# Antibody variants against a phage helix-turn-helix regulator

Target, a helix-turn-helix transcriptional regulator from unclassified Caudoviricetes: MPKVTLTESDRMRERLATVIRVEMARQGTTTAKVAEKMDISRGALHYKVQDPGKLTVRELGQVVRMLHIPKEDLMEAIYGR

Starting antibody Fv, numbered sequentially along each chain: VH: EVKLEESGGGLVQPGGSMKLSCVASRFTDGLGLMNWVRQSPEKGLEWVAQIWDENVNYATHYAESVKGRFTISRDDSKSSVYLQMNNLRAEDTGIYYCTGGKNWNWGQGTLVTVSA VL: DIVMTQAAPSVPVTPGESVSISCRSSKSQAELGLLSELYWFLQRPGQSPQLLIYRISNRASGVPDRFSGSGSGTAFTLRISRVEAEDVGVYYCMQLTITSATFGAGTKLELK

Structure prediction before any mutation:
């Protein structure tokens, strides 16, 4: 039974969560402010930032554009190095 | 625009301790990632420590030269960042700035002098 | 650890000239990995540093368009066109990562 072993999908989601949270921190924004701009509840966004695999493609696009996430960071999160 | 004001510097003997404070005076957004950076004629600007906000679980990191001796902390309810400095050495002498956040504002600095 | 090198400790200029200030990182952006960012700061005489450029080439709010940043990999450049007297001071590059920040030694811009 897999329990603590990370898959590549798990590692990708962790990298993406890190990119989102770090960029929020660098801008000094909050989950509340981001959720308001996305027109979703704060609780829903909090959950999705913890596990970005739960974001729809539309929601990921909104987050990336709103936070101005650099293309290089997004690609590295998705593909790894 | 966020305004940062450092305080707590002064003269201290080697081996002594000192706590610096930085207070933000604006309430528009959160402070975000905050740093202490020091400056001396010999080394110019030298990063000392950083503290992330709740988004990154308040993670902290230190320059190797201060690791184990300095502790960065924050109190977001007071819009404040702190630097506890222990076992101070002559090479810790300099002007200490608080800086970071979205716009990378800098305070005016507070002078720390470590001298026998 | 990361070393940021600004090879020129000072650059004399005449007002109206253009000048470039170089910064080189010991590790490429690819080696530094996720979320590394390069910054430029100016410290005028008697003042605290101020942000000029973030993420290699983005001007901070209020910074005149005669300042521009460029570069990739390990090599970065701050260009100042039509230098003015108020541009004198020390220019620092800084490499930010999730776990660290590293400044160059600075380049002093002086009027001739």
């Amino acid at each position: 039974m897999p329990k603590v072993t990370l898959t590549e999908s798990d590692r990708m989601r962790e990298r993406l969560a890190t990119v989102i949270r770090v960029e929020m921190a660098r801008q000094g924004t909050t989950t509340a402010k981001v959720a308001e701009k996305m027109d979703i509840s704060r609780g829903a966004l909090h959950y999705k930032v913890q596990d970005p695999g739960k974001l729809t493609v539309r929601e990921l696009g909104q987050v990336v554009r709103m936070l101005h996430i650099p293309k290089e960071d997004l690609m590295e999160a998705i593909y790894g190095r | 625009e966020v305004k940062l004001e450092e305080s707590g510097g002064g003269l201290v003997q080697p081996g002594g301790s000192m706590k610096l404070s930085c207070v933000a005076s604006r309430f528009t957004d959160g402070l975000g990632l905050m740093n202490w950076v020091r400056q001396s004629p010999e080394k110019g600007l030298e990063w000392v420590a950083q503290i992330w906000d709740e988004n990154v679980n308040y993670a902290t990191h230190y320059a190797e030269s201060v690791k184990g001796r300095f502790t960065i902390s924050r109190d977001d309810s007071k819009s404040s960042v702190y630097l506890q400095m222990n076992n101070l050495r002559a090479e810790d002498t300099g002007i200490y700035y608080c800086t970071g956040g979205k716009n990378w504002n800098w305070g005016q600095g507070t002078l720390v002098t470590v001298s026998a | 650890d990361i070393v940021m090198t600004q090879a020129a400790p000072s650059v004399p200029v005449t007002p109206g000239e253009s000048v470039s200030i170089s910064c080189r990182s010991s590790k490429s952006q690819a080696e530094l990995g996720l979320l590394s960012e390069l910054y430029w700061f100016l410290q005028r005489p008697g003042q605290s540093p101020q942000l000029l450029i973030y993420r290699i080439s983005n001007r901070a709010s209020g910074v005149p368009d005669r300042f521009s940043g460029s570069g990739s990999g390990t090599a970065f450049t701050l260009r100042i066109s039509r230098v003015e007297a108020e541009d004198v001071g020390v220019y620092y590059c800084m490499q930010l990562t999730i776990t660290s920040a590293t400044f160059g030694a600075g380049t002093k811009l002086e009027l001739k």

All structures and binding outcomes described here were computed rather than measured.

1. Changing heavy-chain Gly32 to Lys and light-chain Ile98 to Phe gave a variant that ranked far worse than the starting design, which remained the parent. Gly32 had only grazed target Ala25 and Gly28, while Ile98 had rested against target Val22. Either larger side chain may have crowded the interface, but no reliable complex was obtained to show this.

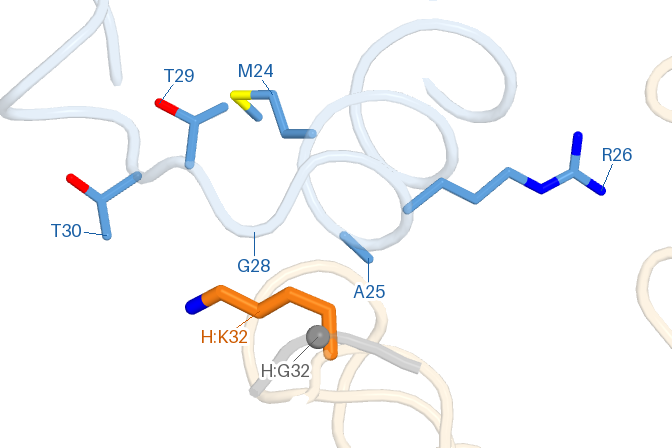
Heavy-chain Gly32 to Lys near target Ala25 and Gly28, with the old side chain gray, the new one orange and target residues blue. Dashes in these pictures mark polar contacts in a single prediction; a bond that most other predictions lack is treated as absent in the text.

2. With heavy-chain Asn55 to Gln and light-chain Glu37 to Pro, computed binding went down, and the parent was kept. Gln55 preserved the packing against target Met24 and Ala25 and the hydrogen bond to the target Thr29 backbone. Pro37 still touched target Arg26 but could not form glutamate's salt bridge. Elsewhere, some packing against target Thr18 and Val22 disappeared.

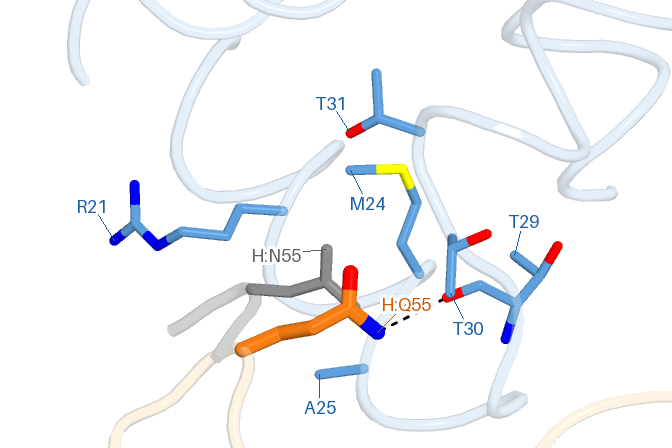
Heavy-chain Asn55 to Gln beside target Met24, Ala25 and Thr29.

3. Light-chain Leu35 to Thr with light-chain Leu96 to Glu scored above the parent, and both were carried forward. In CDR-L3, Glu96 turned a marginal contact with target Arg26 into a salt bridge. Thr35 kept target Val19, Val22 and Arg26 as partners but lost Thr18 and Asp73. The new charge pair is a plausible source of the gain, although neither replacement was tested alone.

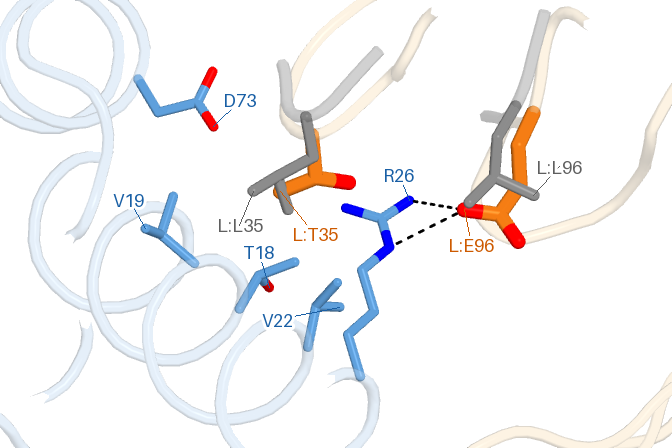
Light-chain Leu35 to Thr and Leu96 to Glu, with target Val19, Val22 and Arg26.

4. Heavy-chain Asn55 to Arg plus light-chain Thr35 to Tyr was strongly disfavored by the calculation and was dropped. Asn55 had fitted against target Met24 and Ala25, and Thr35 against target Val19 and Val22. The variant could not be placed with confidence, so excess bulk against this helix is only a possible explanation.

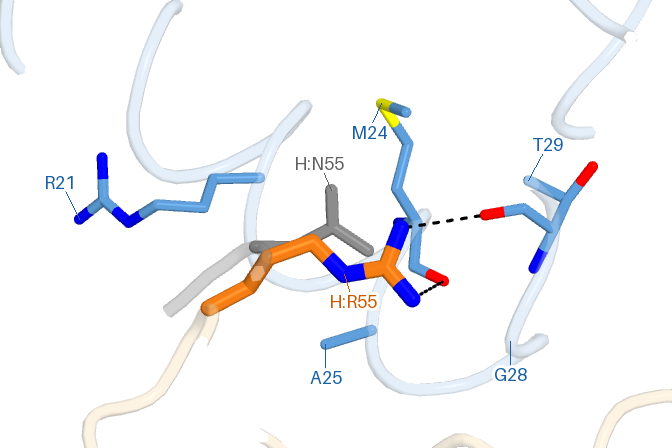
Heavy-chain Asn55 to Arg near target Met24, Ala25 and Thr29.

5. Combining heavy-chain Leu31 to Arg with light-chain Arg55 to Leu scored far below the parent, which stood. Leu31 had scarcely reached target Gly28, whereas Arg55 had formed a salt bridge with target Glu23, hydrogen-bonded to the His68 backbone and lain against Pro70. A leucine side chain can supply neither polar interaction, though the variant's binding geometry was uncertain.

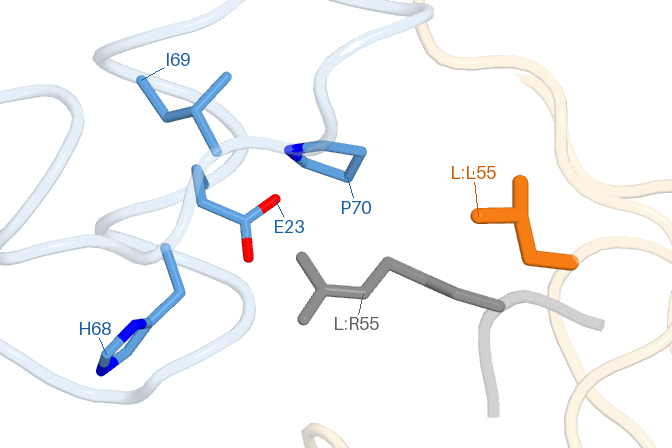
Light-chain Arg55 to Leu beside target Glu23, His68 and Pro70.

6. The variant with light-chain Leu34 to Phe and light-chain Arg55 to Asn was predicted to bind much more weakly and was set aside. Leu34 had nestled against target Arg15, Val19 and Glu76, where a rigid ring might fit poorly. Short, neutral asparagine could not reproduce the salt bridge to target Glu23. No dependable structure emerged to distinguish these explanations.

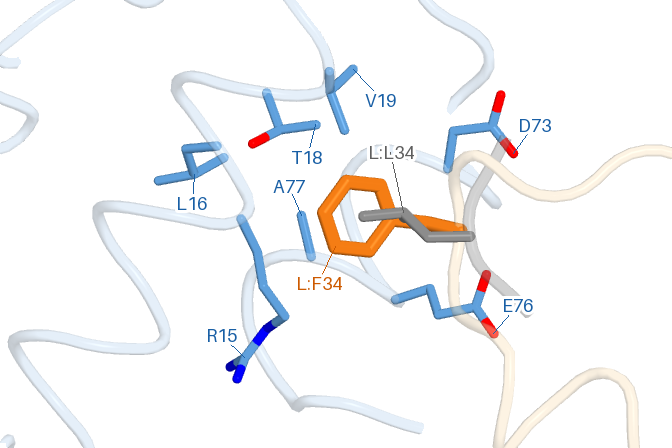
Light-chain Leu34 to Phe among target Arg15, Val19 and Glu76.

7. Heavy-chain Asp29 to Met and light-chain Tyr39 to Ser left computed binding about the same, and neither was adopted. Met29 traded a salt bridge with target Lys33 for packing along target Gly28, Thr29 and Lys33. Ser39 gave up a faint contact with target Arg26, while nearby residues gained contacts with target Asp73. Gains and losses may have cancelled.

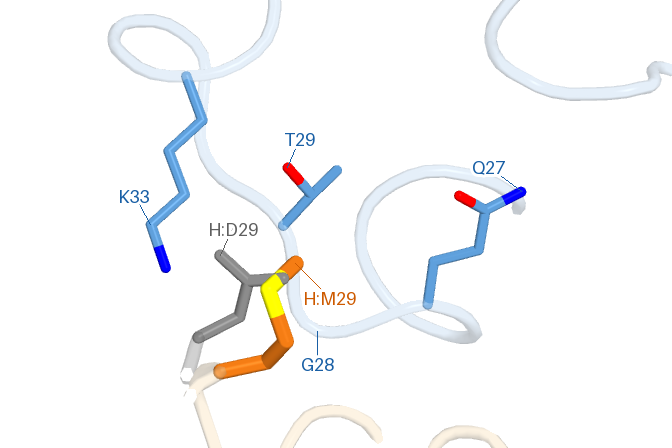
Heavy-chain Asp29 to Met alongside target Gly28, Thr29 and Lys33.

8. After heavy-chain Gly32 to Arg and light-chain Leu34 to Val, computed binding fell sharply, so the parent stayed. Arginine put a long side chain where glycine had none, and valine may have been too short for leucine's contacts with target Arg15, Val19 and Glu76. Without a trustworthy model of the complex, both remain inferences.

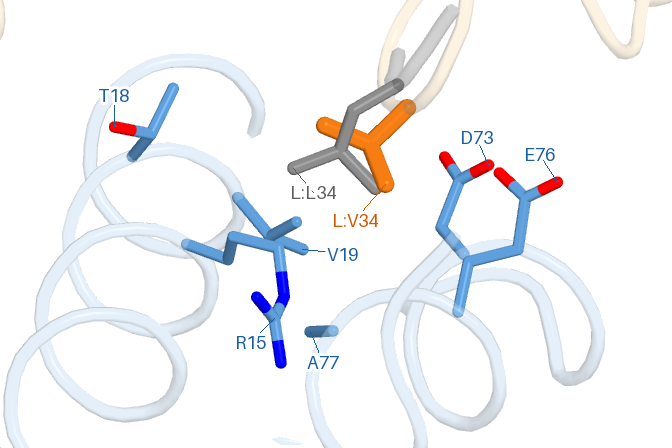
Light-chain Leu34 to Val near target Arg15, Val19 and Glu76.

9. Light-chain Gln29 to Arg together with light-chain Glu37 to Gln ranked better and became the parent. Gln29 had made no lasting contact, but Arg29 reached from CDR-L1 to form salt bridges with target Asp73 and Glu76. Gln37 lost the salt bridge to target Arg26 while still touching it, and removed a negative charge from beside target Glu23. Both replacements plausibly suited this acidic surface.

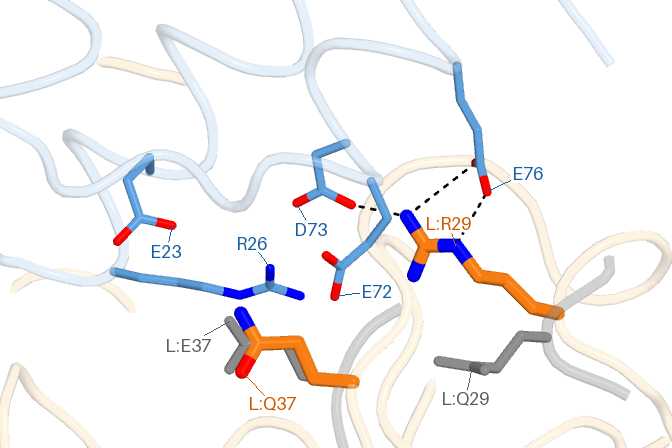
Light-chain Gln29 to Arg and Glu37 to Gln, with target Glu23, Arg26, Asp73 and Glu76.

10. Heavy-chain Gly30 to Leu paired with heavy-chain Val56 to Tyr ranked far worse and was discarded. Gly30 had made a backbone-to-backbone hydrogen bond with target Gly28, and Val56 had touched target Val22. Such close approaches may need small residues, but the new contacts could not be modelled reliably.

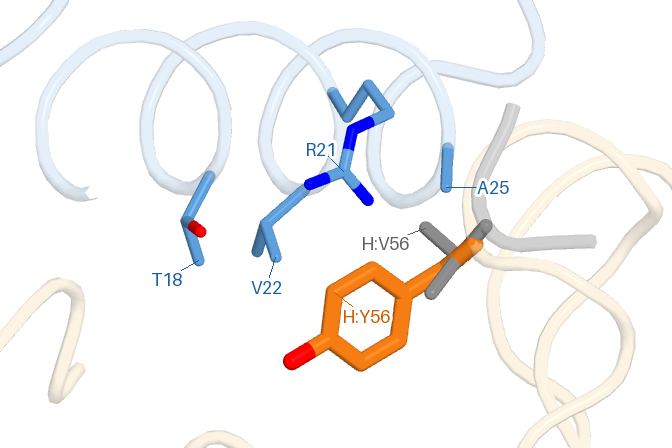
Heavy-chain Val56 to Tyr near target Arg21 and Val22.

11. A variant carrying heavy-chain Gly32 to Trp and light-chain Ile98 to His scored far below the parent and was not kept. His98 still met target Val22, and Trp32 gained packing and a hydrogen bond at target Gly28. However, the backbone hydrogen bonds from heavy-chain Gly30 and Leu33 to target Gly28 and Ala25 were lost. This suggests that making room for tryptophan displaced CDR-H1.

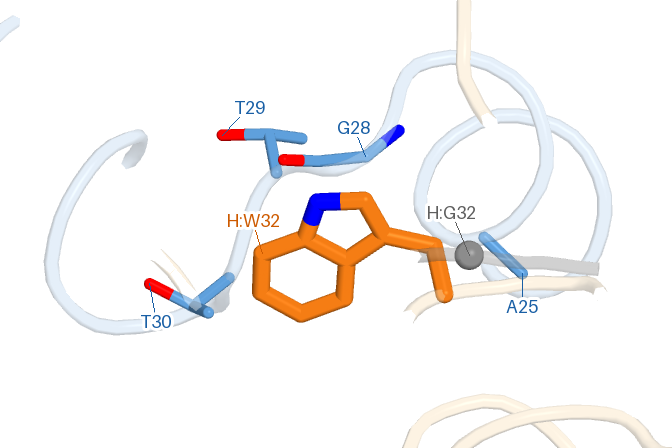
Heavy-chain Gly32 to Trp beside target Ala25 and Gly28.

12. Heavy-chain Trp52 to Tyr with heavy-chain Gly101 to Leu ranked about level with the parent, which was retained. Trp52 had covered target Val22, Ala25 and Arg26, whereas the smaller Tyr52 met only Ala25. Leu101, like glycine, hardly reached target Arg26. Other residues gained contacts with that arginine, perhaps compensating.

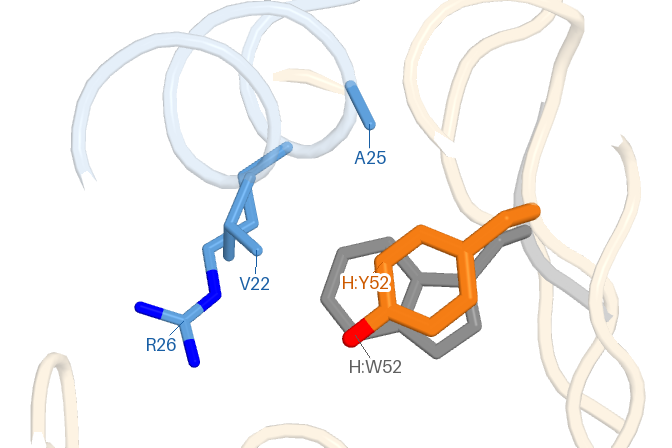
Heavy-chain Trp52 to Tyr, with target Val22, Ala25 and Arg26.

13. When heavy-chain Trp52 to Tyr was combined with light-chain Thr35 to Leu, computed binding went up, giving a new parent. Tyr52 lay against target Val22 and Ala25 but lacked tryptophan's contact with Arg26. The restored Leu35 kept threonine's contacts and added packing and a backbone hydrogen bond at target Asp73. This hints that threonine had not driven the gain in variant 3, although leucine's effect was not isolated.

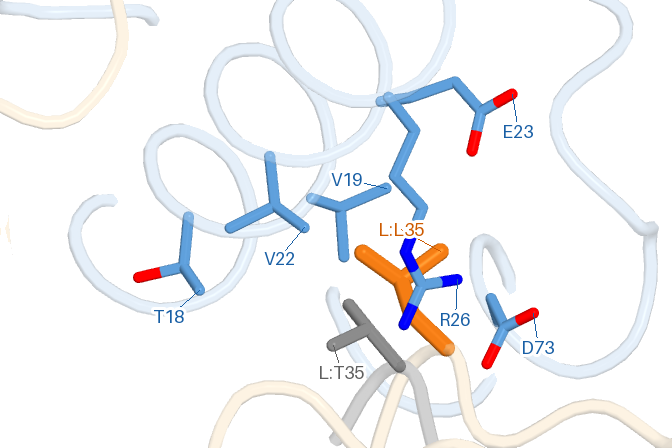
Light-chain Thr35 to Leu among target Val19, Val22, Arg26 and Asp73.

14. Heavy-chain Leu33 to Glu and heavy-chain Lys102 to Tyr were together heavily disfavored by the calculation, leaving the parent in place. Both positions kept their backbone hydrogen bonds, to target Ala25 and Arg26 respectively. Heavy-chain Thr28 lost its hydrogen bond to target Lys33, and light-chain Glu96 its packing against target Arg26. These modest changes do not readily explain so large a drop.

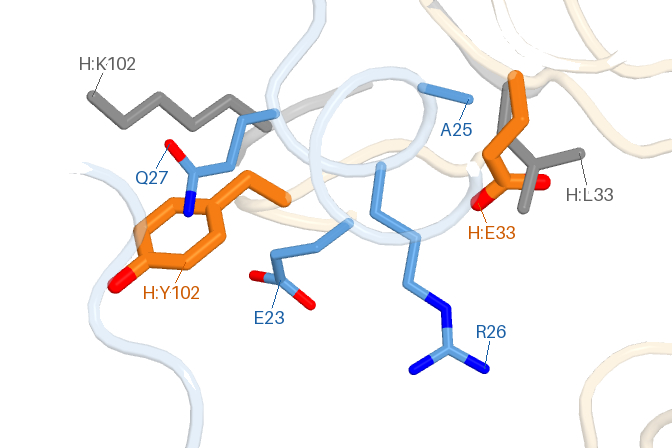
Heavy-chain Leu33 to Glu and Lys102 to Tyr near target Ala25, Arg26 and Gln27.

15. Heavy-chain Asp29 to Val plus light-chain Gly33 to Ser scored about the same as the parent and did not replace it. Val29 lost the salt bridge to target Lys33 and only brushed the surface, while Ser33 lost glycine's slight contact with target Glu76. As in variant 7, that salt bridge appeared dispensable.

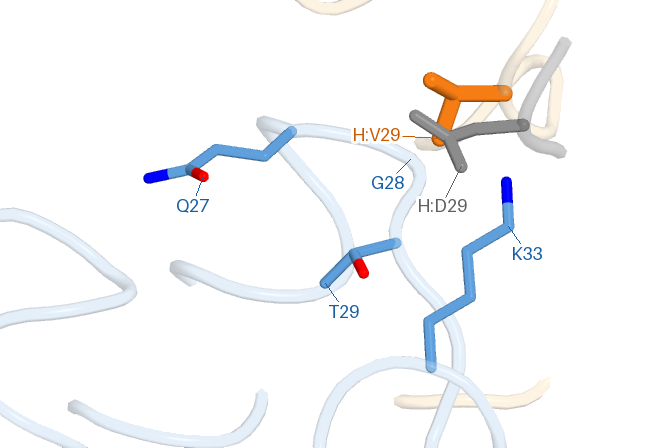
Heavy-chain Asp29 to Val beside target Gln27, Gly28 and Lys33.

The best design was variant 13, which ranked far better than the start and had a confidently predicted interface. It carried heavy-chain Trp52 to Tyr and light-chain Gln29 to Arg, Glu37 to Gln and Leu96 to Glu.

Final sequence: VH: EVKLEESGGGLVQPGGSMKLSCVASRFTDGLGLMNWVRQSPEKGLEWVAQIYDENVNYATHYAESVKGRFTISRDDSKSSVYLQMNNLRAEDTGIYYCTGGKNWNWGQGTLVTVSA VL: DIVMTQAAPSVPVTPGESVSISCRSSKSRAELGLLSQLYWFLQRPGQSPQLLIYRISNRASGVPDRFSGSGSGTAFTLRISRVEAEDVGVYYCMQETITSATFGAGTKLELK

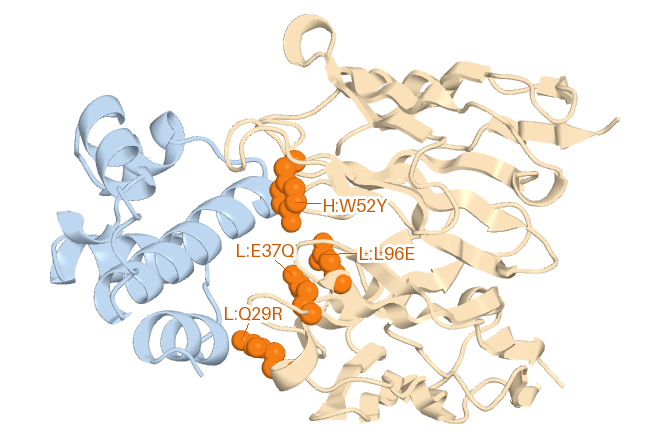
The whole final complex, with the target pale blue, the binder pale orange and side chains that differ from the start as orange spheres.

The predictions favored charges matched to their local surroundings: light-chain Arg29 facing target Glu72, Asp73 and Glu76, light-chain Arg55 facing target Glu23, and light-chain Glu96 facing target Arg26, with neutral glutamine at light-chain position 37. They also favored covering target Val19, Val22 and Ala25 with aliphatic side chains at light-chain Leu34, Leu35 and Ile98 and heavy-chain Val56, plus an aromatic ring at heavy-chain position 52. Heavy-chain Gly30, Leu33 and Lys102 held the end of the target helix and the following loop through backbone hydrogen bonds, with compact, polar heavy-chain Asn55 alongside. Heavy-chain position 29 tolerated losing its charge.

The calculation disfavored variants that enlarged heavy-chain Gly30, Gly32 or Asn55, removed light-chain Arg55, shortened light-chain Leu34, put rings at the aliphatic positions, or combined heavy-chain Glu33 with Tyr102. Because every replacement was tested with a partner, these are patterns across variants rather than verdicts on single residues.